# A nanobody against YbeY: review of the interface

A tyrosine at the end of a helix marked this site on endoribonuclease YbeY from Thiobacillus denitrificans. From there the surface ran across a sheet of charged and hydrophobic residues to a loop.

Target sequence: MAPELRLAVQFASGADDLPSRAQIRRWVAAALEHDAEITVRIVDADEAQALNRAYRDKDYVPNVLTFEYGEIAPALLGGDVVICAPVVEREAREQGKPLGHHYAHMTVHGVLHLQGYDHVDAADAERMETREAAILKRFHIPHPYHS

Starting nanobody: EVQLVESGGGVVQPGGSLRLSCAASGFYFNKFNMHWVRQAPGKGPEWVSSIDPDGSSTLYADSVKGRFTISRDNSKNTLYLQMNSLRPEDTALYYCARTGIPLPKEVLKFLFFDYSSQGTLVTVSS

All structures and effects on binding described here came from computation, not experiment. Numbering is sequential along each chain, rather than by an antibody scheme.

Initially, the binder's CDR3 lay against that tyrosine, Y55, and reached target E37, R41 and F67 on the sheet. CDR1 met the target's E71–P74 loop. Each candidate carried substitutions in the best binder so far, called the reference, and was compared with it.

## The Y55 helix and the I72 loop

P102N, in CDR3, ranked worse. The proline had rested against target Y55 and hydrogen-bonded to it through the backbone. Asparagine may have offered too little nonpolar surface or loosened the loop, but the complex could not be modelled reliably enough to tell.

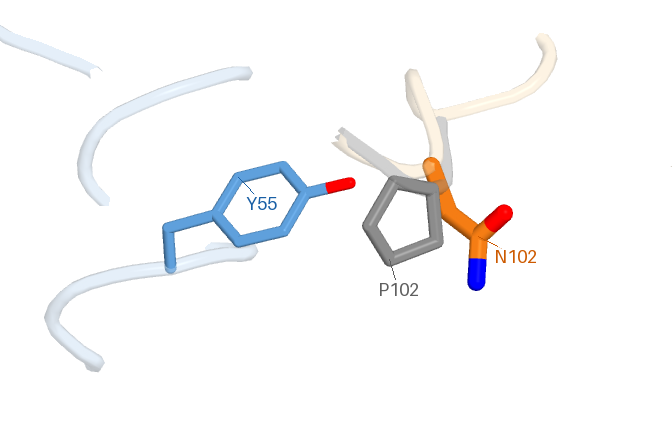
P102N beside target Y55, with the old side chain gray, the new one orange and target residues blue. Only one of the repeated predictions is pictured each time, with dashes for its possible hydrogen bonds; only those that persist from model to model count as bonds in the text.

G26Y, in CDR1, left the ranking about the same and was not kept. Glycine had grazed target R6 and A73, and tyrosine only grazed A73, so the added ring found no substantial contact.

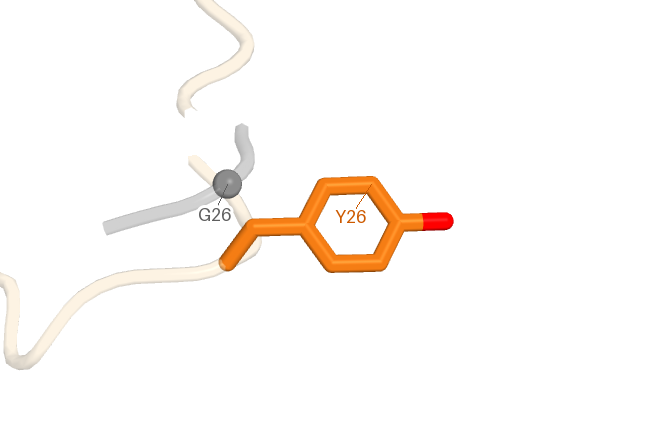
G26Y, with no target residue near enough to be drawn.

P102F/K109P/L111N was computed to be unfavorable. Of the replaced CDR3 residues, P102 had engaged target Y55, K109 had lacked a stable partner, and L111 had only brushed target R41. The new binding geometry was uncertain, and no single substitution could be blamed.

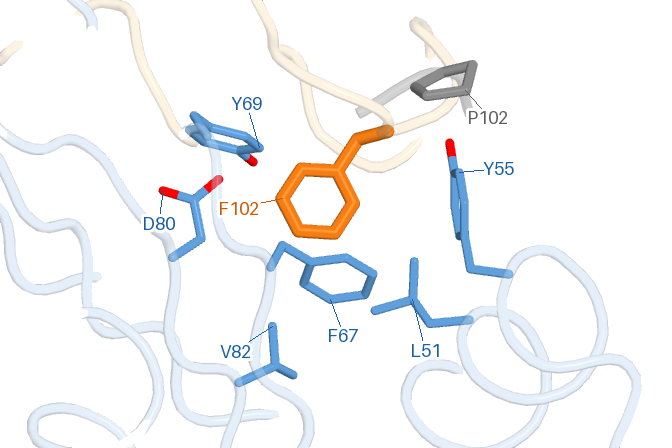
P102F with target L51, Y55, F67, Y69, D80 and V82.

With F32H, the nanobody was less likely to bind, by the model. F32 in CDR1 had packed against target I72. The variant gave no dependable structure, but a smaller, more polar ring plausibly made a poorer partner for isoleucine.

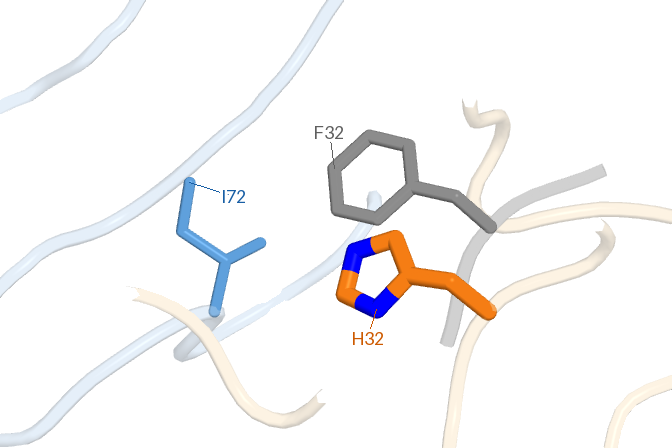
F32H beside target I72.

## CDR3 along the charged sheet

R98H/I101V/F110E ranked worse. R98 had formed a salt bridge with target E37, I101 had lain against target Y55 and F67, and F110 had covered target D46 and E47 while its backbone bonded to R41. Glutamate might have been repelled by those acidic helix residues, although without a trustworthy pose the cause stayed open.

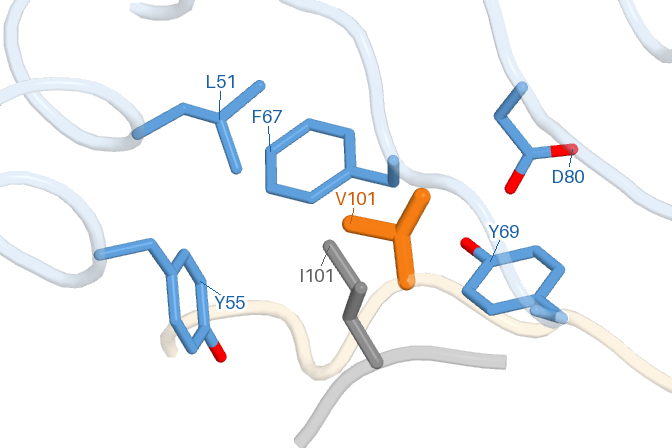
I101V with target L51, Y55, F67, Y69 and D80.

L111N alone improved the modelled interface and became the reference. Both side chains made only glancing contact with target R41, so the position's own contacts did not explain the gain. Neighboring F110, however, now also packed against target A50, suggesting that the loop had settled differently. The earlier triple containing L111N had hidden this benefit.

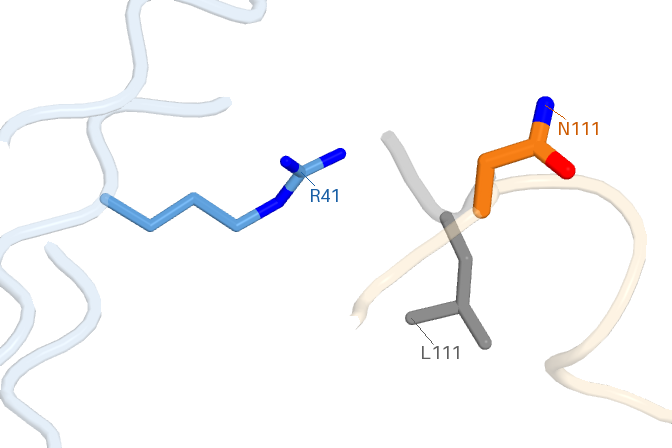
L111N beside target R41.

D114P, late in CDR3, ranked better and was carried forward. Aspartate had scarcely reached target Q10, whereas proline sat against T39 and D80 on the target's sheet. Removing a negative charge near D80, adding packing and restricting the backbone could each have contributed.

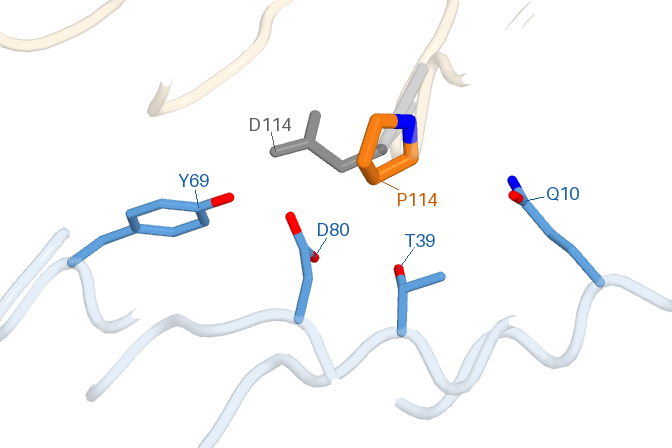
D114P with target Q10, T39, Y69 and D80.

The modelled interface deteriorated with F110H. The backbone hydrogen bond to target R41 survived, but packing against target D46, E47 and A50 shrank to E47 alone. Binder Y115 gained contact with target E37 without making up the loss. Phenylalanine's larger nonpolar face apparently covered the helix better.

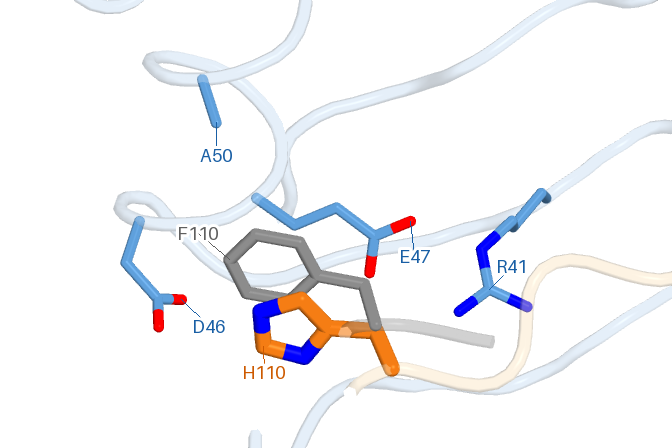
F110H with target R41, D46, E47 and A50.

R98H, now on its own, ranked far worse. The salt bridge from the base of CDR3 to target E37 gave way to marginal contact, although binder V2 picked up packing on that glutamate. Histidine is shorter than arginine and mostly uncharged at neutral pH, so it probably lacked both the reach and the charge for this pairing.

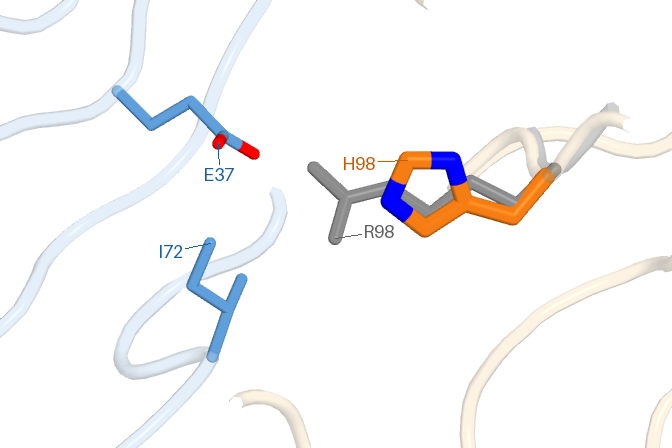
R98H with target E37 and I72.

## CDR2 and the contacts at Y55 and D80

P53R/S57T/P102W was computed to be favorable, and all three substitutions entered the reference. CDR2 positions 53 and 57 had no persistent target contact before or after. W102 retained the backbone hydrogen bond to target Y55 but not proline's packing against it. These contacts did not account for the improvement, and no substitution could be credited separately.

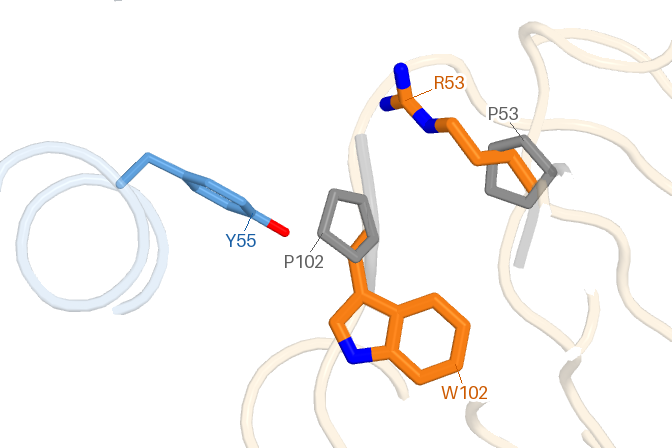
P102W and P53R, shown with target Y55.

P114H made binding less likely, by the model. Proline had packed against target T39 and D80, while histidine hydrogen-bonded to both and packed only against T39. Binder F112 also lost its contact with target L51. The new hydrogen bonds, which must compete with water, seemed to be worth less than the packing and loop shape that proline supported.

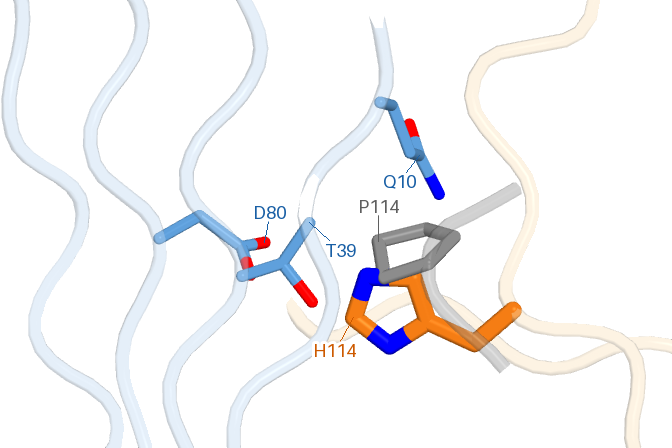
P114H with target Q10, T39 and D80.

Y28V/R98K/F112Y ranked far worse. Y28 had spread across target E71, I72, A73 and P74, but valine kept only the packing and backbone hydrogen bond with I72. K98 preserved the salt bridge to target E37. F112 had by now nestled among target R41, L51, D80 and V82, and tyrosine exchanged the D80 packing for a hydrogen bond. Binder V2 gained a backbone hydrogen bond to target R6. Reduced loop coverage and a partly buried hydroxyl were both plausible costs, but could not be separated.

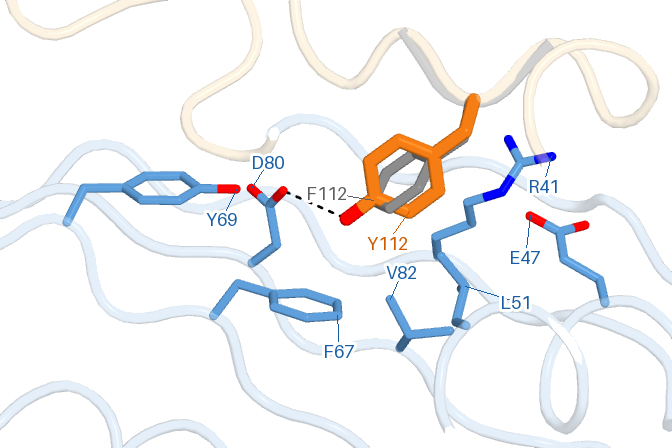
F112Y with target R41, E47, L51, F67, Y69, D80 and V82.

## The aromatic patch at F67 and Y69

G100M, early in CDR3, was computed to be strongly unfavorable. Glycine had only skimmed target Y69, and methionine packed against it, so the contacts alone did not explain the drop. The loop may have needed glycine's small size or a backbone conformation that other residues adopt poorly.

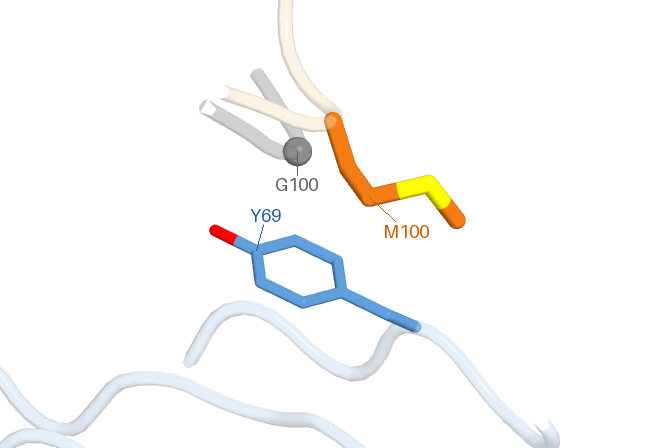
G100M beside target Y69.

With G26L/F27I/G100P, the modelled interface deteriorated sharply. Proline packed against target Y69, as methionine had. In CDR1, position 26 lost its faint contact with target A73, and position 27 those with I72 and A73. Binder Y28 lost its packing on target E71 and its backbone bond to I72, and binder K31 no longer bonded to the E71 backbone. CDR1 appeared to have shifted, whether through its own substitutions or through G100P.

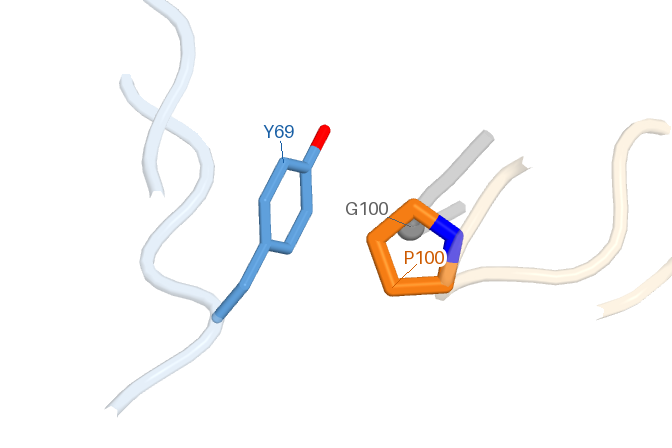
G100P beside target Y69.

I101V/W102F/F112Y was much less likely to bind, by the model. Valine held on to target Y55 and F67 but lost the Y69 contact that isoleucine made in the reference. F102 kept the backbone bond to Y55, and Y112 again traded packing on target D80 for a hydrogen bond. F112Y had thus accompanied two large declines, which made it suspect without isolating its effect.

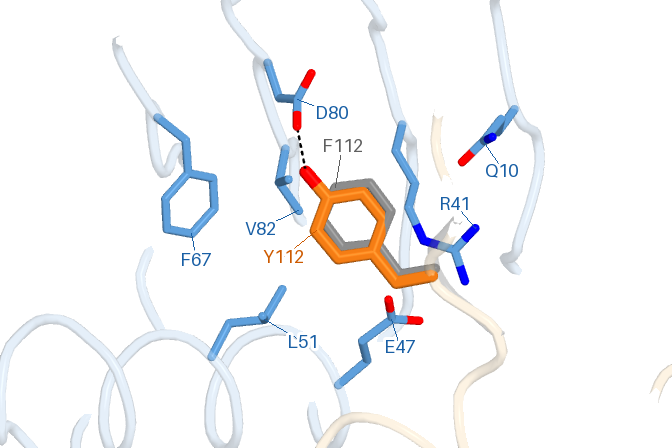
F112Y with target Q10, R41, E47, L51, F67, D80 and V82.

I101V by itself ranked worse. Isoleucine had spanned target Y55, F67 and Y69, whereas valine, one carbon smaller, missed Y69. That extra reach probably helped fill the space between the rings. The decline was milder than for the preceding triple, suggesting a further cost there from W102F, F112Y or both.

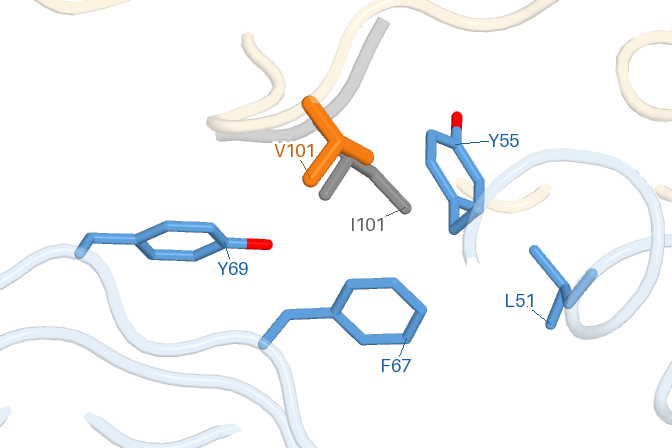
I101V with target L51, Y55, F67 and Y69.

## The interface as a whole

The best design combined P53R/S57T/P102W/L111N/D114P and ranked far better than the starting nanobody.

Final sequence: EVQLVESGGGVVQPGGSLRLSCAASGFYFNKFNMHWVRQAPGKGPEWVSSIDRDGSTTLYADSVKGRFTISRDNSKNTLYLQMNSLRPEDTALYYCARTGIWLPKEVLKFNFFPYSSQGTLVTVSS

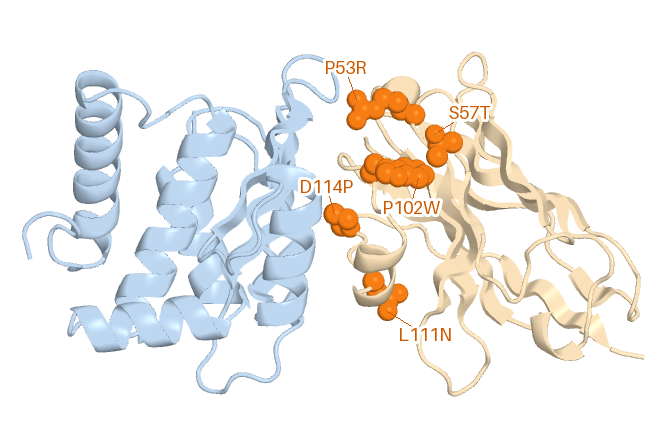
The final complex, with the target pale blue, the binder pale orange and side chains that differ from the start as orange spheres.

The predictions favored a binder that engaged the target's loop, sheet and helix together. At the loop, this meant aromatic Y28 and F32 against target I72, with K31 bonding to the target's E71 backbone. On the sheet, it meant a long, positive R98 reaching target E37, a nonpolar F112 ring between target L51 and V82, and P114 against target T39 and D80. Toward the helix, hydrophobic I101 spanned the target's aromatic patch, V107 met target A50 and L51, and F110 covered target D46, E47 and A50. Backbone hydrogen bonds from binder positions 102, 110 and 113 tied CDR3 to target Y55, R41 and Q10, respectively.

The predictions also favored glycine at binder position 100 and asparagine at 111 despite little direct contact, while R53, T57 and W102 were supported only as a set. They disfavored histidine at 32, 98, 110 or 114, asparagine at 102, added bulk at 100 and a shorter side chain at 101. Candidates that gained hydrogen bonds to target D80 while giving up packing there ranked below their references.